Mutating a nanobody against the conjugal transfer protein TrbM

The target, TrbM from Enterobacterales (possibly one domain of it): MNNKFLTALLMSILAFSSTYAVADDSDPSVINQSVDANDPCTVFLCMAGKVRGETPSECSGPNKTFFKIVKKKKGKFKPSQTFDARKAFLGNCPSADPKEVSKILSKFGKVR

The starting binder, a nanobody: EVQLVESGGGLVQAGGSLRLSCVASGITLKDRILAWYRQPPGNERDWVATIFVDITLYADSVKGRFTVSRDNAKNTLYLQMNSLEPEDTATYYCWDRKSEIWGQGTLVTVSS

A model of the two together, with the target as the first chain:
Amino acid sequence: MNNKFLTALLMSILAFSSTYAVADDSDPSVINQSVDANDPCTVFLCMAGKVRGETPSECSGPNKTFFKIVKKKKGKFKPSQTFDARKAFLGNCPSADPKEVSKILSKFGKVR
Amino acid sequence: EVQLVESGGGLVQAGGSLRLSCVASGITLKDRILAWYRQPPGNERDWVATIFVDITLYADSVKGRFTVSRDNAKNTLYLQMNSLEPEDTATYYCWDRKSEIWGQGTLVTVSS
């Protein structure tokens, strides 16, 4: 979290330690949005901006993380399974508004 | 030169409210990912809230009590803090993800 995640860090251990990034003044938050392109809250934020036509350069990594979530079966792209996987990933951000998650998935959930 | 300057901190009784401001110069805040962090005395800096376009995210500890907003005409980021608790005592900082610049902070002290 927080940075205990997000920041996390430190923390004692912070938690997840494995984590670096962490925390806080010194570790801005790996835990936080910008330094971790794989963080579900950062991906949520950036993809919600993409729904609105806003794709600043710091969202390039997080946006790629979203679109790299793809499900295939026997080499064929599976849109419904991809949608479900992307929904599950965004669900790992507890602060994300479900209405915003729905907008992201409506526009981008089945797109390769 | 990018500068962020926070203001509006002060001493307030538990249950009270304050509004913090962060005025930017050298950048335009529109369409940026902006955040508030806070550093309680003797502790690490913790994430509080983020805004991007009209999307907002909040730490669990402040959700429902704090509201982040931006006034693009005044190039100013705000944090409205209601129902303050002694645990909200901290120096509050604004932060711009793209430039990675922090403001110098404004102290909020909540007395019980």

The site centres on a target helix bearing Phe44, Leu45, Ala48, Gly49 and Arg52, with Glu54, Pro56, Glu58 and Ser95 nearby. The binder meets it mainly through CDR2, while Ile33 in CDR1 touches target Leu45, and Arg97 and Lys98 in CDR3 lie against target Glu58. Numbering is sequential along each chain, not by an antibody scheme. All structures and outcomes here are computed, not measured in an assay. Each step mutates the running best, initially the starting design, and is compared with it.

The first step combines F52P and D54E in CDR2. Phe52 rests on target Leu45, Gly49, Glu54 and Pro56, and Asp54 forms a salt bridge with target Arg52. Computed binding goes down sharply. In a different pose, the proline touches Pro56 and Glu58, while the glutamate hydrogen-bonds to Ser57 and Glu58 but sits near the latter's negative charge. Losing the ring, the salt bridge or both could be responsible.

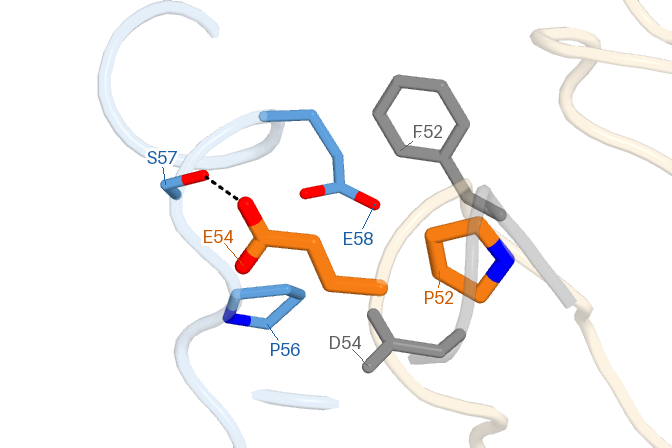
F52P and D54E near target Pro56, Ser57 and Glu58, with the old binder laid onto the new pose (old side chains gray, new orange, target blue). Throughout, dashed lines are the polar contacts of just the one model drawn; the description keeps to bonds found in a majority of the models.

Next comes Y58V, at a CDR2 tyrosine that only grazes target Ser95. The variant ranks about level and is not kept. The pose shifts, and valine grazes the same serine, suggesting that the ring contributes little.

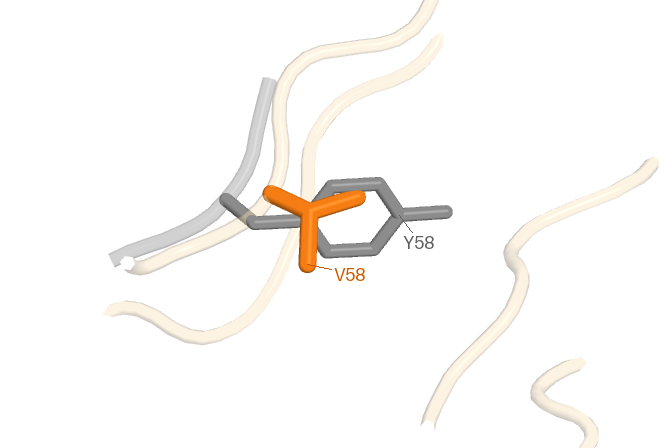
Y58V, with no target residue close enough to draw.

L57N and R97Q arrive together. Leu57 in CDR2 lies against target Phe44, Leu45 and Ser95, and Arg97 against target Glu58. The pair is far less likely to bind, by the model, which finds no reliable placement for it. A polar amide facing greasy residues and a lost positive charge beside a glutamate are both plausible costs.

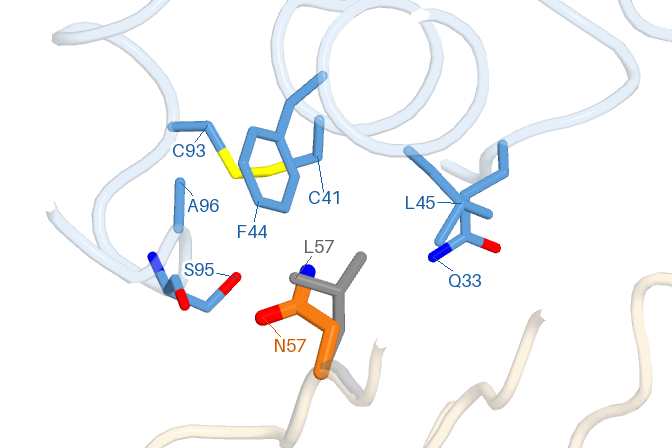
L57N laid onto the earlier pose, near target Phe44, Leu45 and Ser95.

T50L and D54V change a CDR2 threonine that brushes target Leu45 and the aspartate paired with target Arg52. Predicted affinity decreases. The binder docks differently, with Leu50 on Leu45 and Val54 on Pro56. These nonpolar contacts may not repay the missing salt bridge, though neither mutation is tested alone.

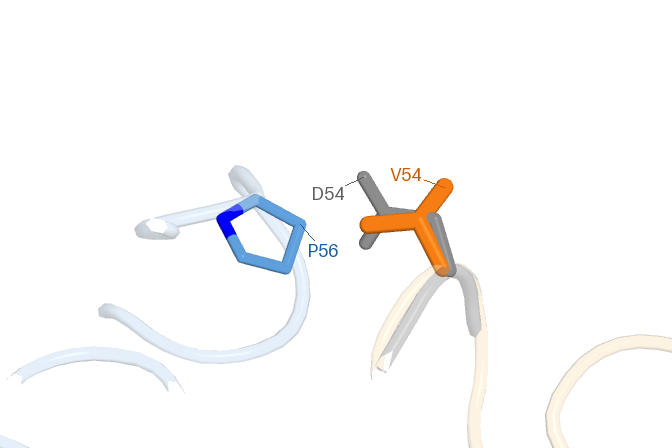
D54V beside target Pro56, with the old binder laid onto the new pose.

L57A trims the leucine that covers target Phe44 and Leu45 to a methyl group. It underperforms in silico. The pose shifts, alanine meets target Ile31 instead, and binder Ile55 loses Phe44. The leucine seems both to cover this patch and to help seat Ile55.

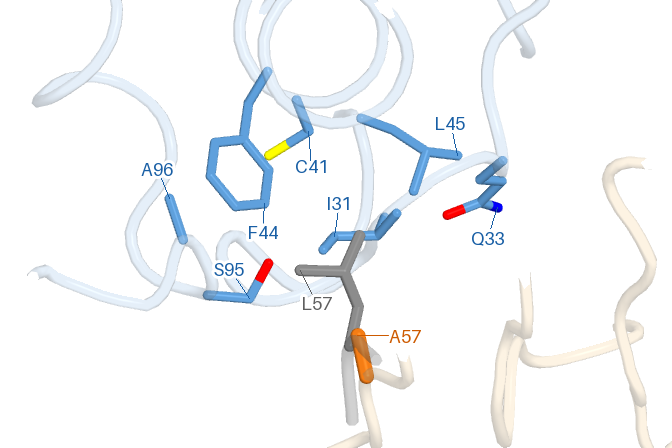
L57A with target Ile31, Phe44, Leu45 and Ser95.

Y58L returns to the tyrosine at the edge of target Ser95. Computed binding is essentially unchanged, so tyrosine stays. Leucine makes the same glancing contact, as one would expect of a peripheral position.

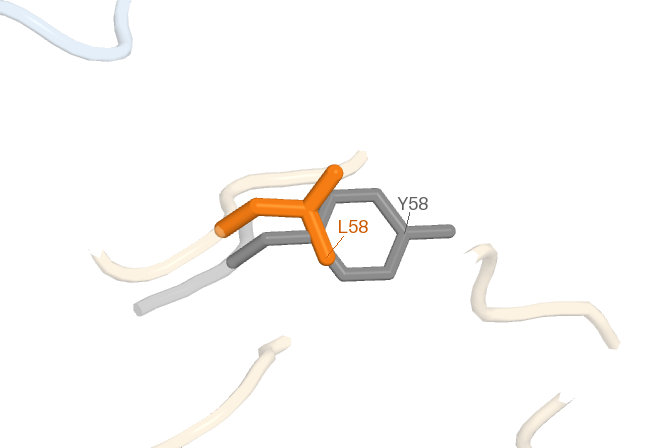
Y58L, with no target residue within drawing range.

The following step pairs I55D with L57G. Ile55 in CDR2 fits against target Phe44, Leu45, Ala48 and Arg52, and Leu57 shares the first two. The variant ranks far lower and has no dependable pose. Aspartate might in principle pair with Arg52, but together the mutations strip much of the nonpolar cover from the helix, the likely problem.

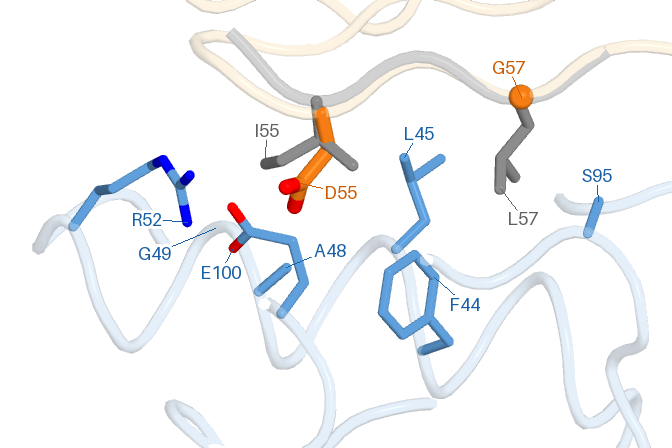
I55D and L57G laid onto the earlier pose, facing target Phe44, Leu45, Ala48 and Arg52.

F52R puts a positive charge in place of the ring that spans target Leu45, Gly49, Glu54 and Pro56. Predicted affinity decreases steeply, and the model cannot place the binder with confidence. Although Glu54 offers an opposite charge, the surface is otherwise largely nonpolar and probably suits a flat, hydrophobic ring better.

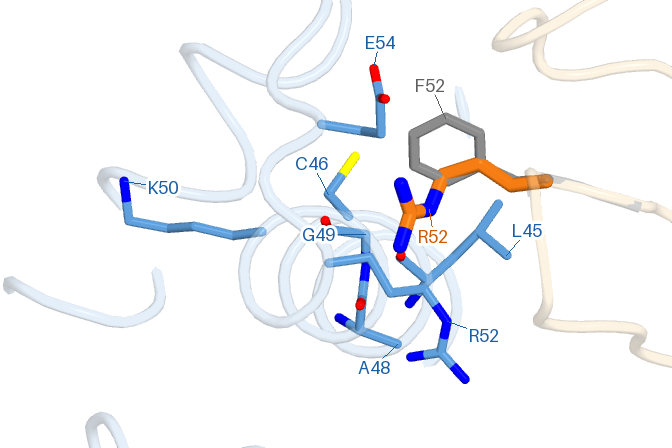
F52R laid onto the earlier pose, near target Leu45, Gly49 and Glu54.

With L57S, the leucine on target Phe44, Leu45 and Ser95 becomes small and polar. Computed binding goes down. In the shifted pose serine only skims Ser95, and binder Ile55 again loses Phe44. As with alanine, the patch appears to be left poorly covered.

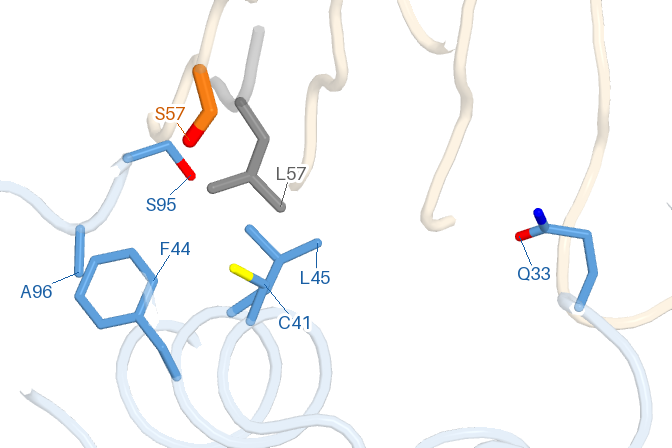
L57S near target Phe44, Leu45 and Ser95.

L57W offers the same Phe44 and Leu45 patch a much larger side chain. It underperforms badly in silico. The binder adopts another pose, with tryptophan on target Leu45, Ala48 and Glu100. The indole presumably does not fit leucine's space, so hydrophobicity alone is not enough.

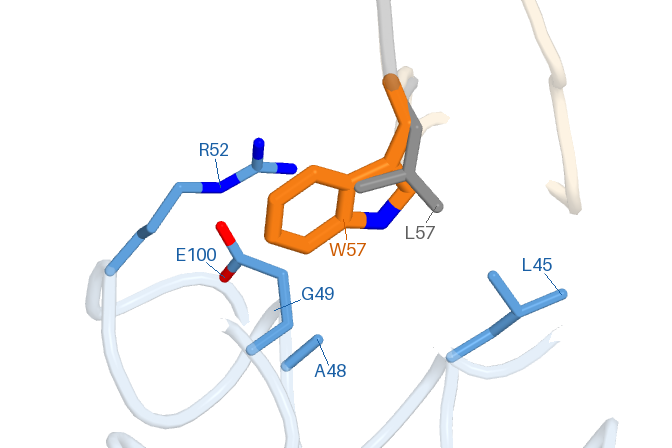
L57W by target Leu45, Ala48 and Glu100, with the old binder laid onto the new pose.

V53D and L57V alter the CDR2 valine that touches target Arg52 and Glu54, along with the leucine on Phe44 and Leu45. The result ranks lower. The pose shifts, Asp53 forms a salt bridge with target Lys71, and Val57 holds no lasting contact. Binder Asp54 also stops packing against Arg52. The new ion pair apparently fails to make up for the lost packing.

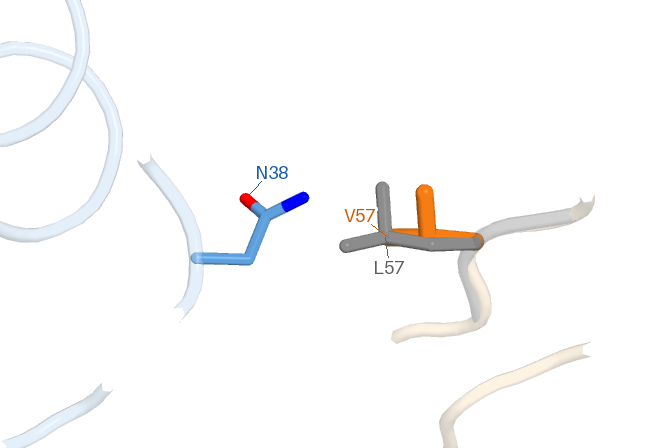
L57V near target Asn38, with the old binder laid onto the new pose.

L57V alone shortens the side chain on target Phe44, Leu45 and Ser95 by one carbon. This variant is less likely to bind, by the model. Valine keeps Phe44 and Leu45 but not Ser95, and the shifted pose brings binder Thr50 onto Leu45. Shape seems to matter here, and this mutation could account for the previous loss without V53D.

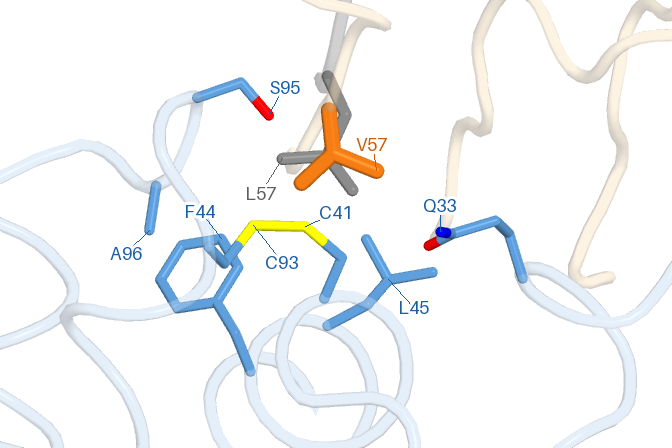
L57V with target Cys41, Phe44, Leu45 and Ser95.

L57P and Y58N replace that leucine and the neighbouring tyrosine that grazes target Ser95. Predicted affinity holds about steady, and the pair is not kept. Proline touches Leu45, asparagine grazes Ser95, and a shift brings binder framework Trp47 against Ser95. That contact may compensate, so leucine is not the only workable choice, at least alongside Asn58.

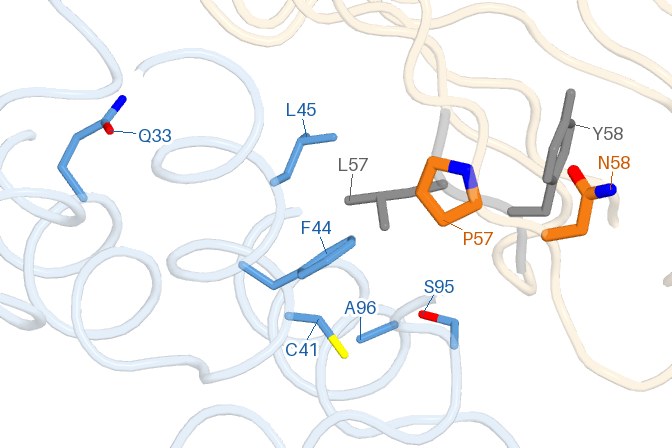
L57P and Y58N near target Phe44, Leu45 and Ser95.

V53I and Y58P modify the valine on target Arg52 and Glu54 and the tyrosine near Ser95. The variant performs about the same in silico, leaving the starting design as the running best. Isoleucine keeps valine's partners, and Pro58 makes a backbone hydrogen bond to Ser95. As the pose shifts, binder Phe52 leaves Glu54 and binder Asp54 no longer packs on Arg52, so gains and losses may cancel.

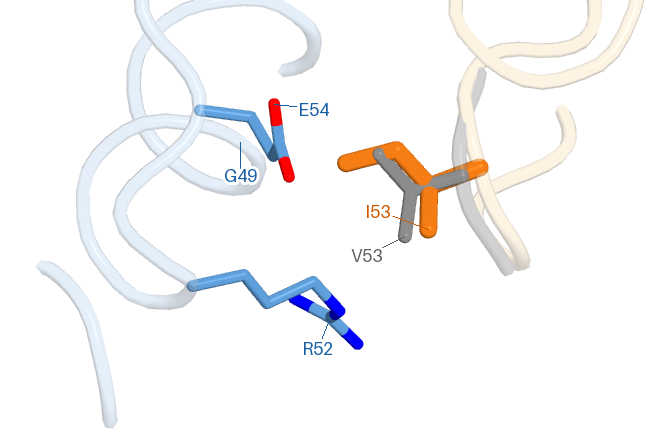
V53I beside target Gly49, Arg52 and Glu54.

V53L and S99L take the same valine on target Arg52 and Glu54, plus a CDR3 serine with no persistent target contact. Computed binding goes up, and this becomes the running best. Leu53 retains both partners, while Leu99 stays clear of the target. The shifted pose loses the same Phe52 and Asp54 packing as in the previous step but gives binder Arg97 a salt bridge to target Asp36. That bridge may explain the gain, though neither mutation can be credited alone.

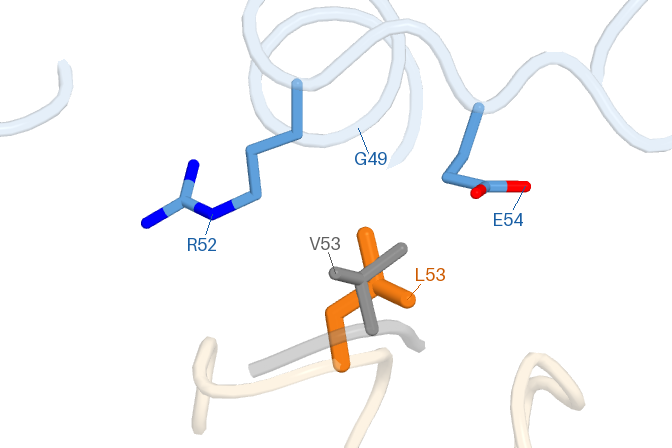
V53L beside target Gly49, Arg52 and Glu54.

L53R and W95H then change the leucine on target Arg52 and Glu54 and a CDR3 tryptophan that has no stable contact. The variant ranks much lower. Arg53 forms a salt bridge with Glu54 and His95 brushes target Gln33, but the pose shifts and Arg97 loses Asp36. Arginine may be unwelcome near target Arg52, or the tryptophan may support CDR3; this step cannot distinguish them.

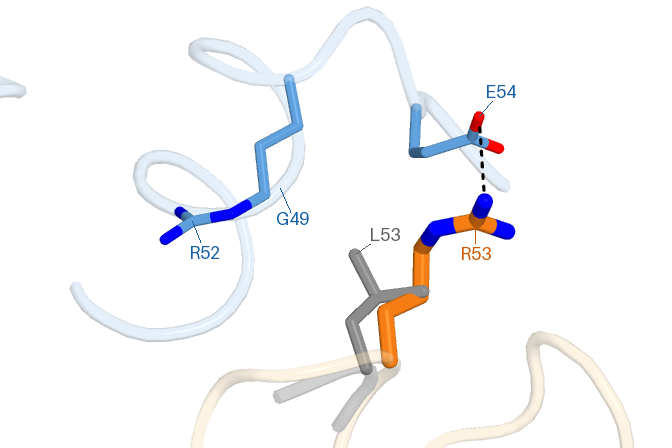
L53R near target Gly49, Arg52 and Glu54.

E100D shortens a binder CDR3 glutamate that lightly touches target Gln33. It outperforms the running best in silico and replaces it. Aspartate merely brushes target Val35, but the pose shifts. Binder Ile33 leaves Leu45 for Glu58, where it packs and makes a backbone hydrogen bond, Phe52 trades Gly49 for Cys59, and Leu53 releases Arg52. The benefit probably comes from this reseating, although the aspartate's own contact does not explain why it occurs.

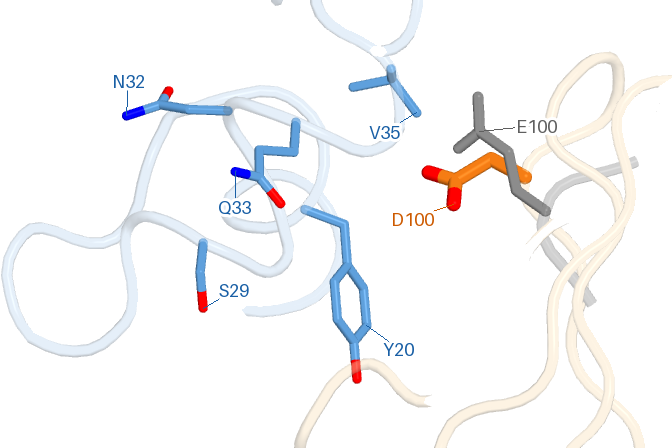
E100D near target Asn32, Gln33 and Val35.

D100Y swaps that aspartate, at the fringe of target Val35, for an aromatic ring. Predicted affinity decreases, so Asp100 stays. Tyrosine skims Gln33 and the pose slides back: binder Phe52 regains Gly49 and Leu53 regains Arg52, while the Ile33 contacts with Glu58 and the Phe52 contact with Cys59 vanish. The reversal supports the idea that this position acts through the overall pose.

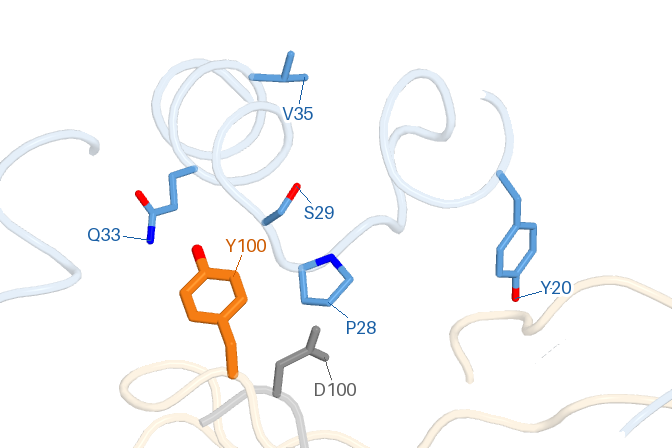
D100Y near target Ser29, Gln33 and Val35.

The overall best carries V53L, S99L and E100D, and ranks far higher than the start, with a confidently modelled interface: EVQLVESGGGLVQAGGSLRLSCVASGITLKDRILAWYRQPPGNERDWVATIFLDITLYADSVKGRFTVSRDNAKNTLYLQMNSLEPEDTATYYCWDRKLDIWGQGTLVTVSS

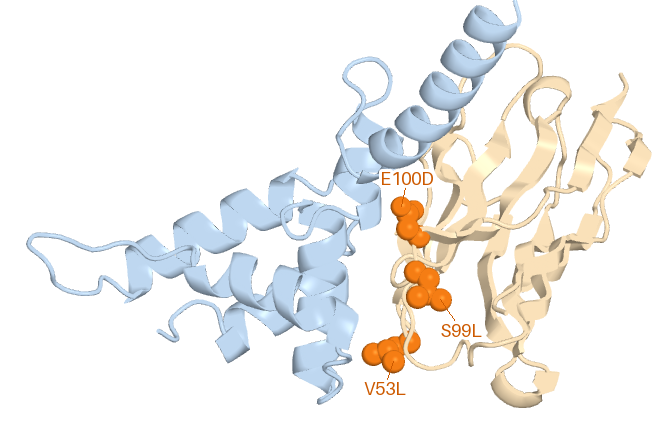
The final complex, with the target pale blue, the binder pale orange and the mutated side chains as orange spheres.

Against this target, the predictions favor a nonpolar CDR2 face with a well-placed charge. Binder Phe52 supplies a ring for target Leu45, Pro56 and Cys59, Ile55 and Leu57 cover the Phe44 and Leu45 patch with aliphatic side chains, and Asp54 pairs with target Arg52. Target Glu58 anchors the other side, taking a backbone hydrogen bond from Ile33, packing from Lys98 and a salt bridge from Arg97. In the final model Arg97 also hydrogen-bonds to the backbone of target Ser34 and Val35, and Trp95 rests on Ser34. The evidence for Asp54, Ile55, Trp95 and Arg97 comes only from contacts and paired mutations.

Around that core, the predictions favor leucines at binder positions 53 and 99, taken together, and a short acidic residue at 100, while 58 tolerates variety. They argue against arginine at 52, tyrosine at 100, and alanine, serine, valine or tryptophan at 57, where proline holds level in its one pairing. They also caution against giving up nonpolar packing for a new salt bridge.